Biochemist: How does a small protein hold on to a site that combines the hydrogen-bonding backbone of a beta strand with greasy side chains and a partly polar helix? The target is NAD(P)H dehydrogenase (quinone) from Pentapetalae, and the design is a 65-residue minibinder.

Target sequence: MATTKVYIVYYSLYGHVEIMAREVQRGANTVQGVEATLWQVPETLPNLVLEKMEAPPKADDVVEIKPEQLVEADGFIFGFPSRFGMMPAQFIAFFDATHELWSTQALAGKPAGIFWSTGFHGGGQENSACRVQVNQVSIGI

Starting binder: EIRKFSSDNLKVAFSSKDDKLTVYFEFDLGDGETVFFLVEGPKDNKDLLLKLAAIFVQFIKALSN

Folding the sequences together gives this model.
Amino acid sequence: MATTKVYIVYYSLYGHVEIMAREVQRGANTVQGVEATLWQVPETLPNLVLEKMEAPPKADDVVEIKPEQLVEADGFIFGFPSRFGMMPAQFIAFFDATHELWSTQALAGKPAGIFWSTGFHGGGQENSACRVQVNQVSIGI
Amino acid sequence: EIRKFSSDNLKVAFSSKDDKLTVYFEFDLGDGETVFFLVEGPKDNKDLLLKLAAIFVQFIKALSN
Repeated sequence: MATTKVYIVYYSLYGHVEIMAREVQRGANTVQGVEATLWQVPETLPNLVLEKMEAPPKADDVVEIKPEQLVEADGFIFGFPSRFGMMPAQFIAFFDATHELWSTQALAGKPAGIFWSTGFHGGGQENSACRVQVNQVSIGI
Repeated sequence: EIRKFSSDNLKVAFSSKDDKLTVYFEFDLGDGETVFFLVEGPKDNKDLLLKLAAIFVQFIKALSN
């Protein structure tokens, strides 16, 4: 039986997205023929800044993804906190690092999803930058 | 081509445009937080796209308990 490989790639500052990403992986475990692997994107903020923000430590059981590893998966789910409809800089930096994969069409035809959450601010609008990145992955633009 | 479904805490929209299928979920957690999912992929890989959507459905079901 063929197994569909799904990479769940997240950035989490305060731990909320990490919790959601783990629950997405649990959901994937109930879908027949799916193998879901959890990855986190590298942090770009200095430790001093993270300490001042009182950010909890990153998960020590979730491997940091490298851009080239995306070619191993059949599909992707990207998760991040969103504020005012904006993708965080850490995720933007990760997508920028995947530029070579785009130019070689290594990810062409692979479906992609995104998830994000908002409180009372930000509402239900789609994030334009996030949609562009998903579209680029899924159709090889 | 937009198709929409609604229930208590969940809104689902489907879109078919050019060679792409898009599935959008909006799930209200009931405490002021809303979770959004967007899945998109080529029509000729519809089976995998629907698996990604199914993953989000299972996640939503778990949050509903």

Structural biologist: The binder pairs its fourth strand with target residues Ala112 to Thr118 and lays its helix against the neighbouring sheet and helix. These structures and all changes in binding are predictions, not measurements.

Biochemist: The first trial is Q58F. What does the glutamine do, and how does the swap fare?

Structural biologist: Gln58, on the binder helix, rests on target Gly27 and Thr30 and hydrogen-bonds to Thr30. The mutant is less likely to bind, by the model, so the start remains the running best. The ring also reaches target Val31, but that apparently fails to repay the lost hydrogen bond.

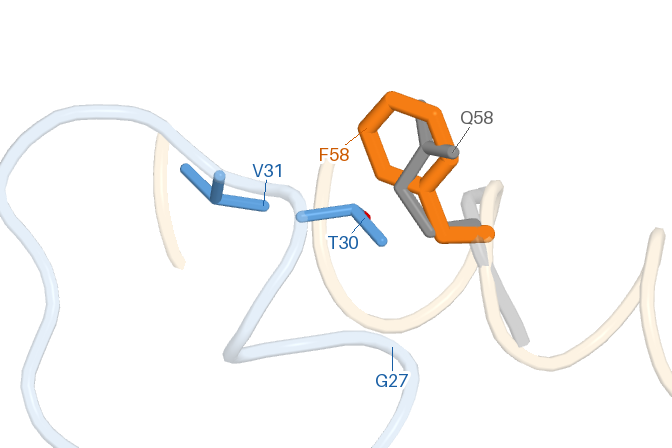
Q58F beside target Gly27, Thr30 and Val31, with the old side chain gray, the new one orange and target residues blue. Each close-up shows one of several predicted models, with close polar atoms joined by dashes; the text counts only contacts that most of the models share.

Biochemist: What about F56W, on the same helix?

Structural biologist: Binder Phe56 sits against target Val24, Ile77 and Phe115. The model makes binding less likely with tryptophan. Of those partners it keeps only Phe115, and binder Ile55 loses target Val24 and Val31, suggesting that the larger ring disturbs the helix's fit.

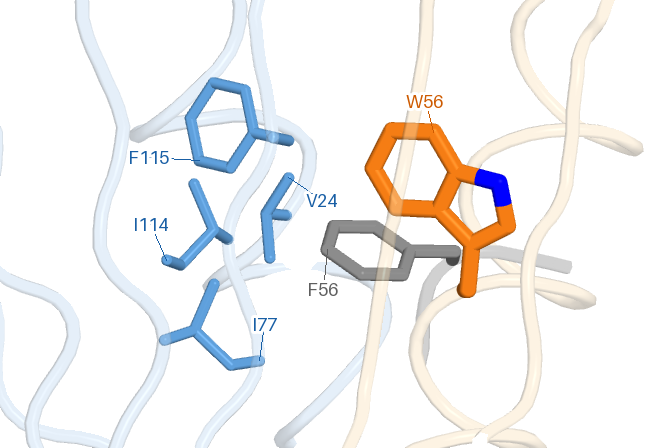
F56W with target Val24, Ile77, Ile114 and Phe115.

Biochemist: Next come V35I, A62I and L63Q together.

Structural biologist: Val35, in the binder's pairing strand, touches target Met20. On the binder helix, Ala62 grazes target Glu23 and Leu63 has no lasting partner. This variant is more likely to bind, by the model, and becomes the running best. Ile35 keeps target Met20, Ile62 leans on target Arg26, and Gln63 hydrogen-bonds to target Glu23. Better anchoring of the helix end may help, though no single mutation can take the credit.

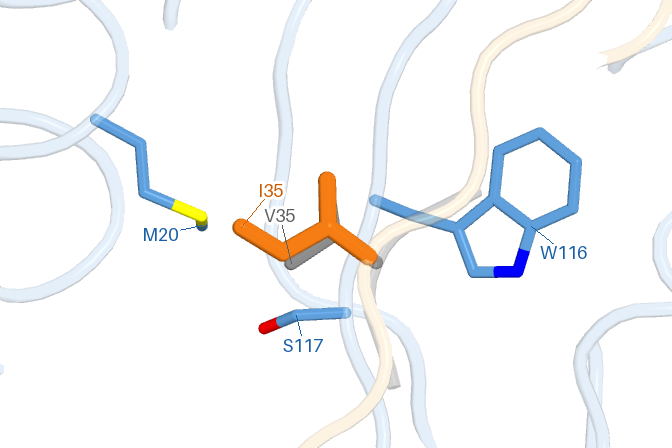
V35I with target Met20, Trp116 and Ser117.

Biochemist: On that background, what do F36K, L48I and I55Q do?

Structural biologist: Binder Phe36 pairs its backbone with target Trp116 and contacts Trp116, Thr118 and Gly124. Binder Leu48 meets target Thr4, Asp74 and Pro111, while binder Ile55 nestles among target Val6, Val24, Ala28 and Ile77. Predicted binding becomes far less likely. No reliable arrangement of the complex emerges, so I can only suspect the cost of putting polar groups on greasy surfaces.

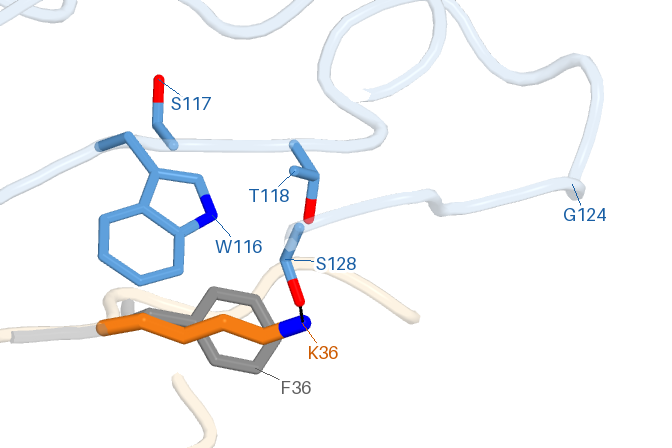
F36K with target Trp116, Thr118 and Gly124.

Biochemist: And L48V alone?

Structural biologist: Leu48 lies early in the binder helix, on target Thr4, Asp74 and Pro111. With valine the design is more likely to bind, by the model, and the mutation is carried forward. Valine keeps the same partners, and binder Asn45 regains a contact with target Pro111. Perhaps the shorter side chain lets the adjoining loop settle closer.

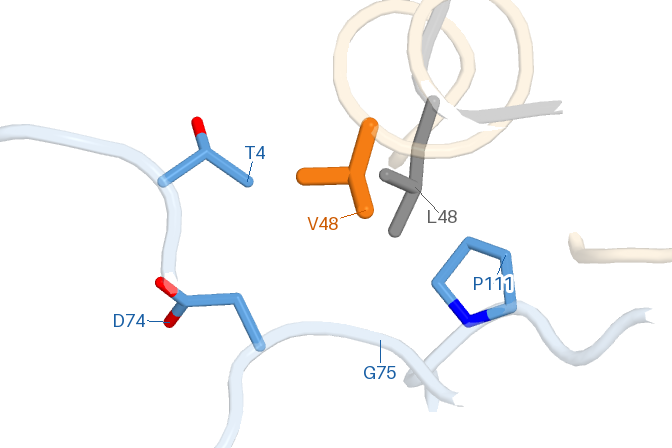
L48V with target Thr4, Asp74 and Pro111.

Biochemist: How does F36H compare with this running best?

Structural biologist: Here binder Phe36 lies on target Trp116 and Thr118. The model finds the histidine version about as likely to bind, so phenylalanine stays. Histidine preserves those contacts and the backbone pairing, touches target Ser117 and hydrogen-bonds to Thr118. The new bond may just offset the cost of taking a more polar ring out of water.

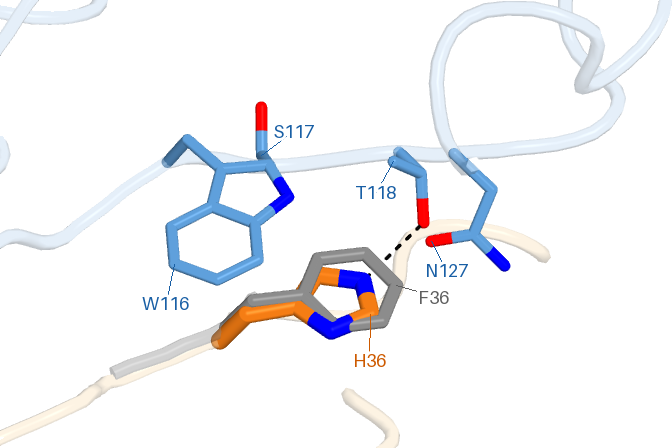
F36H with target Trp116, Ser117 and Thr118.

Biochemist: What happens with L49A?

Structural biologist: Leu49, on the binder helix, touches target Pro111. The predicted chance of binding is essentially unchanged, and the mutation is not kept. Alanine still reaches that proline, so the rest of the leucine seems to add little.

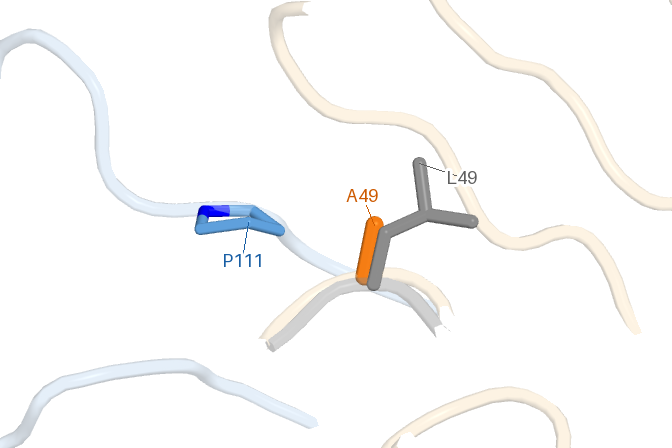
L49A beside target Pro111.

Biochemist: Take F36L, A54Y and F56L as a set.

Structural biologist: Binder Phe36 covers target Trp116 and Thr118. On the helix, Ala54 meets target Val31, and Phe56 now rests on target Ile77. This combination is far less likely to bind, by the model. Leu36 and Tyr54 keep the old partners, but Leu56 hardly reaches Ile77, and binder Ile55 loses target Val24. The helix may sit less snugly, though the blame cannot be divided among the mutations.

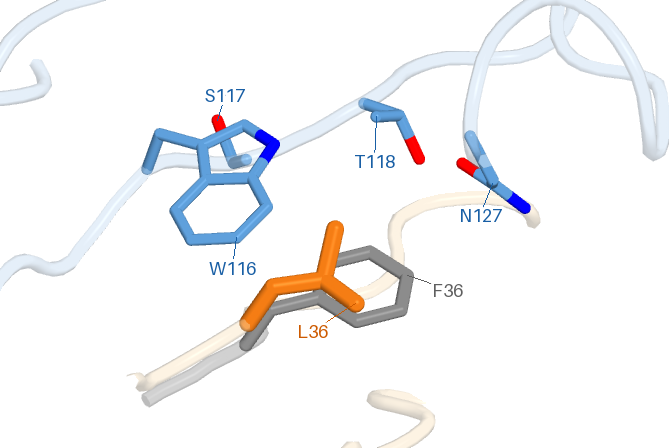
F36L with target Trp116, Ser117 and Thr118.

Biochemist: And D31N, in the loop before the pairing strand?

Structural biologist: Binder Asp31 only brushes target Phe120. Binding is about equally likely, by the model, and aspartate stays. Asparagine finds no stable contact, so this charge probably matters little to the interface.

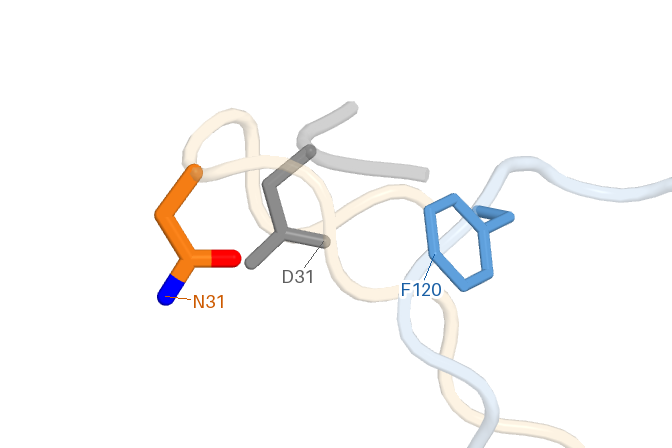
D31N beside target Phe120.

Biochemist: Next is K20I.

Structural biologist: Lys20, on the binder's third strand, has no persistent target partner in the running best. The model sees no real change in the chance of binding, so lysine remains. Isoleucine does reach target Ile139, but a greasy contact outside the main site apparently earns little.

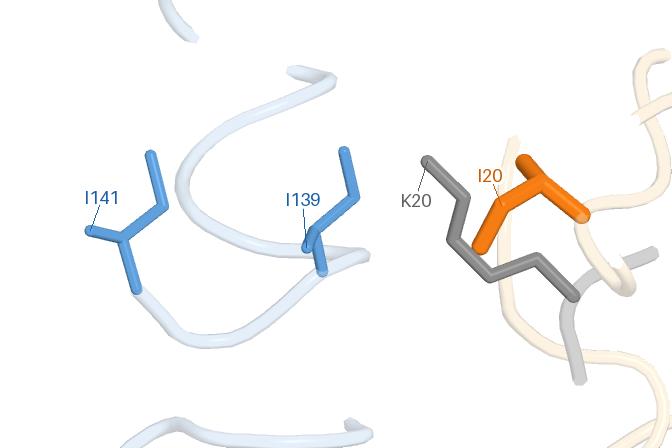
K20I with target Ile139 and Ile141.

Biochemist: E40R reverses a charge. What follows?

Structural biologist: Binder Glu40, in the pairing strand, makes a backbone hydrogen bond with target Ala112. The mutant is about as likely to bind, by the model, and is not adopted. Arginine keeps that bond and adds one to target Asn135, while binder Leu38 loses its packing against target Ile114. This position seems to contribute mainly through its backbone.

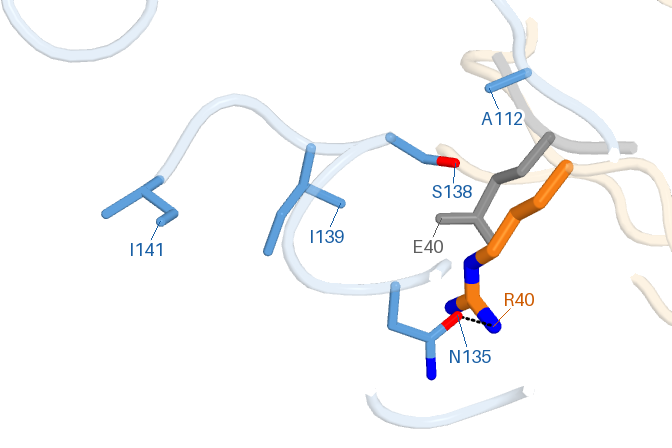
E40R with target Ala112 and Asn135.

Biochemist: How do K20F, D31P and L52F fare together?

Structural biologist: Binder Lys20 has no regular partner and Asp31 skims target Phe120, whereas Leu52, on the helix, fits among target Val6, Ile77, Pro111 and Ala112. The model judges binding far less likely. Phe20 reaches target Ile139, and Pro31 holds nothing. Phe52 trades target Pro111 and Ala112 for Gly75 and Phe76, and binder Glu33 loses its bond to target Ser117. The ring may be too bulky, the proline may distort the loop, or both.

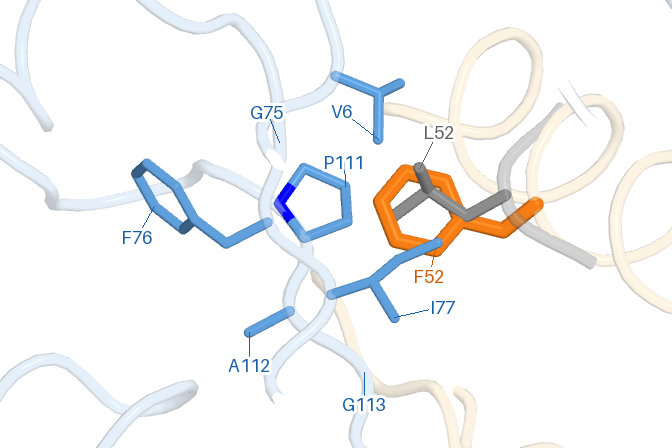
L52F with target Val6, Gly75, Phe76, Ile77, Pro111 and Ala112.

Biochemist: What of E33M, I35R and F36S?

Structural biologist: Glu33, in the binder loop, hydrogen-bonds to target His16 and Ser117. In the strand, Ile35 touches target Met20, and Phe36 lies on target Trp116 and Thr118. The variant is less likely to bind, by the model. Met33 loses both bonds and only grazes Thr118. Arg35 still meets Met20, and Ser36 touches Trp116 without the backbone pairing. This end of the strand probably loosens.

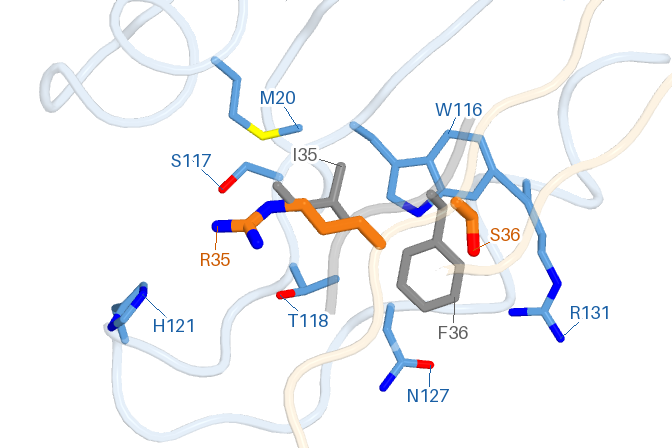
F36S and I35R with target Met20, Trp116 and Thr118.

Biochemist: Another trial combines G32P, I35F and L52I.

Structural biologist: Gly32, in the binder loop, lightly touches target Thr118, Gly119 and Phe120. Binder Ile35 sits on target Met20, and Leu52 fills the patch around target Val6 and Ile77. Binding comes out less likely in the model. Pro32 stays marginal, while Phe35 adds target Ser117 and binder Glu33 loses its bond there. Ile52 gains target Gly75 but gives up Val6 and Ala112. Either a displaced glutamate or isoleucine's different branching could be responsible.

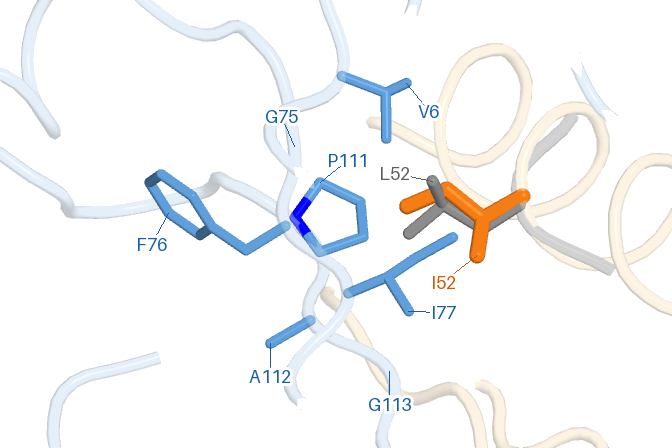
L52I with target Val6, Gly75, Ile77, Pro111 and Ala112.

Biochemist: E33K, K51V and I62D each alter a charge. What do the original residues hold?

Structural biologist: Binder Glu33 bonds to target His16 and Ser117. On the helix, Lys51 hydrogen-bonds to target Thr4 and lies against Val34, and Ile62 leans on target Arg26. By the model, the new design is less likely to bind. Lys33 turns to target Phe120, Val51 scarcely reaches the old partners, and Asp62 merely brushes target Gly27. The lost hydrogen bonds are a plausible cause, and no salt bridge to Arg26 appears in their place.

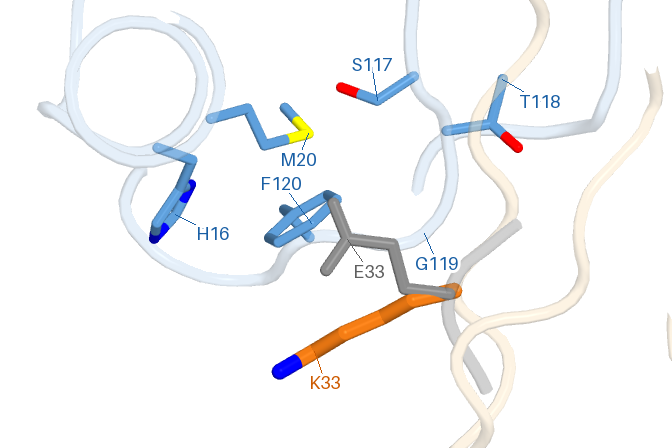
E33K with target His16, Ser117 and Phe120.

Biochemist: And F36L with K51N and F56M?

Structural biologist: Binder Phe36 contacts target Trp116 and Thr118, Lys51 contacts target Thr4 and Val34, and Phe56 contacts target Ile77. The predicted likelihood of binding falls. Leu36 keeps Trp116 but loses Thr118, Asn51 preserves the bond to Thr4, and Met56 shifts to target Val24. Binder Phe37 gains contacts on the target sheet, while Gln63 loses its bond to target Glu23. Removing both rings may rearrange the packing unfavorably.

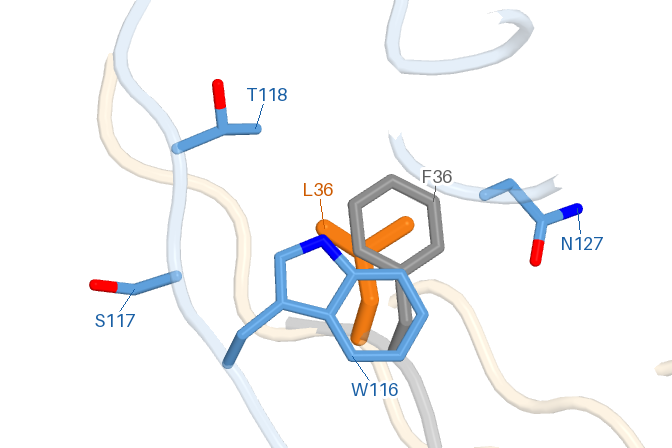
F36L with target Trp116 and Thr118.

Biochemist: What does L38Q do by itself?

Structural biologist: Binder Leu38, midway along the pairing strand, meets target Ile114 with both a backbone hydrogen bond and its side chain. With glutamine, the design is less likely to bind, by the model. Yet Gln38 keeps both interactions, touches target Arg131 and bonds to Asn135, so the contacts do not explain the result. Stripping water from the amide may cost more than the new bond returns.

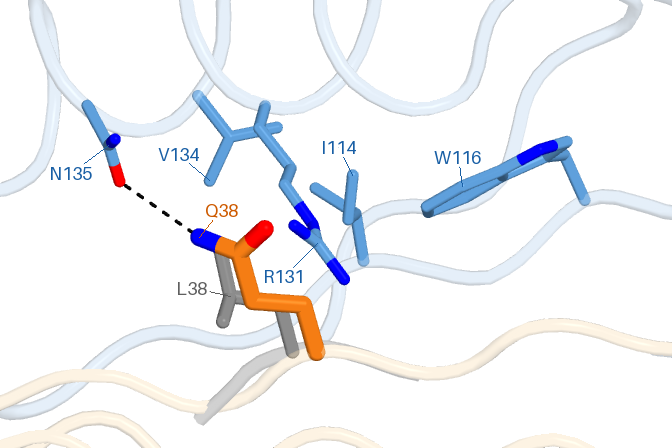
L38Q with target Ile114, Arg131 and Asn135.

Biochemist: Now consider F37R, L38P and L52F.

Structural biologist: In the binder strand, Phe37 lies on target Phe115 and Leu38 pairs with target Ile114. Binder Leu52 sits among target Val6, Ile77, Pro111 and Ala112. The model finds this variant far less likely to bind and cannot place it on the target with any certainty. Proline lacks the backbone hydrogen used in strand pairing, and arginine brings charge to a greasy surface. Either might contribute, as might the bulk of Phe52.

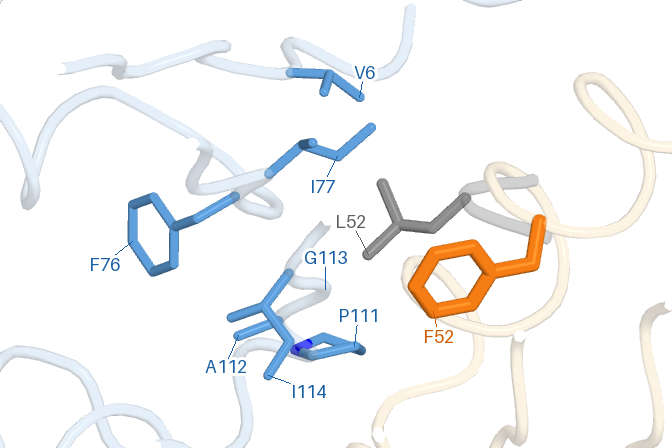
L52F, with the variant laid onto the earlier design's pose, near target Val6, Ile77, Pro111 and Ala112.

Biochemist: How about F56L alone?

Structural biologist: Phe56 reaches from the binder helix to target Ile77. Leucine leaves the design less likely to bind, by the model. It loses Ile77 and only grazes target Val24. Since tryptophan also loses Ile77 and fares worse, the position seems to suit phenylalanine's particular size and shape.

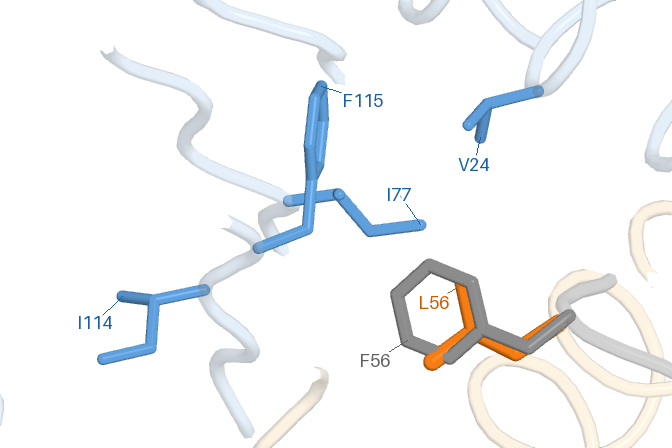
F56L with target Val24, Ile77 and Phe115.

Biochemist: Which design is best overall, then?

Structural biologist: The one carrying V35I, L48V, A62I and L63Q. It is far more likely to bind than the start, by the model, and its interface is predicted with confidence.

Final binder: EIRKFSSDNLKVAFSSKDDKLTVYFEFDLGDGETIFFLVEGPKDNKDVLLKLAAIFVQFIKIQSN

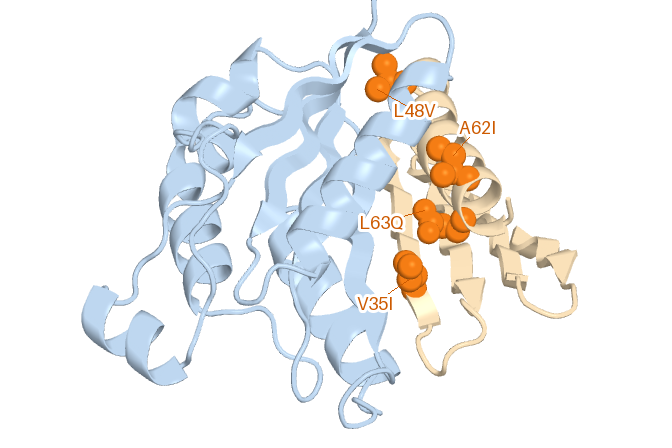
The whole final complex, with the target pale blue, the binder pale orange and the side chains that differ from the start as orange spheres.

Biochemist: What does this target want from a binder?

Structural biologist: The predictions favor a strand whose backbone at binder positions 34, 36, 38 and 40 pairs with target Thr118, Trp116, Ile114 and Ala112. Along it they favor a ring at 36, either phenylalanine or histidine, and nonpolar side chains such as Ile35, Phe37 and Leu38. On the binder helix, the preferred core is a compact Val48 with Leu52, Ile55 and Phe56, the latter three gathered on target Ile77.

Around that core, the favored design hydrogen-bonds from Glu33 to target His16 and Ser117, from Lys51 to target Thr4, from Gln58 to target Thr30 and from Gln63 to target Glu23, with Ile62 resting on target Arg26. The evidence is clearest at binder positions 36, 38, 48, 56 and 58, which are changed singly, while positions 20, 31, 40 and 49 tolerate their single mutations without gain.

The predictions argue against resizing Phe56, making Leu38 polar or trading the Gln58 bond for a ring. Less certainly, since those mutations come in groups, they disfavor proline in the pairing strand, polar residues at 37 or 55, reshaping Leu52 and losing the Glu33 bonds.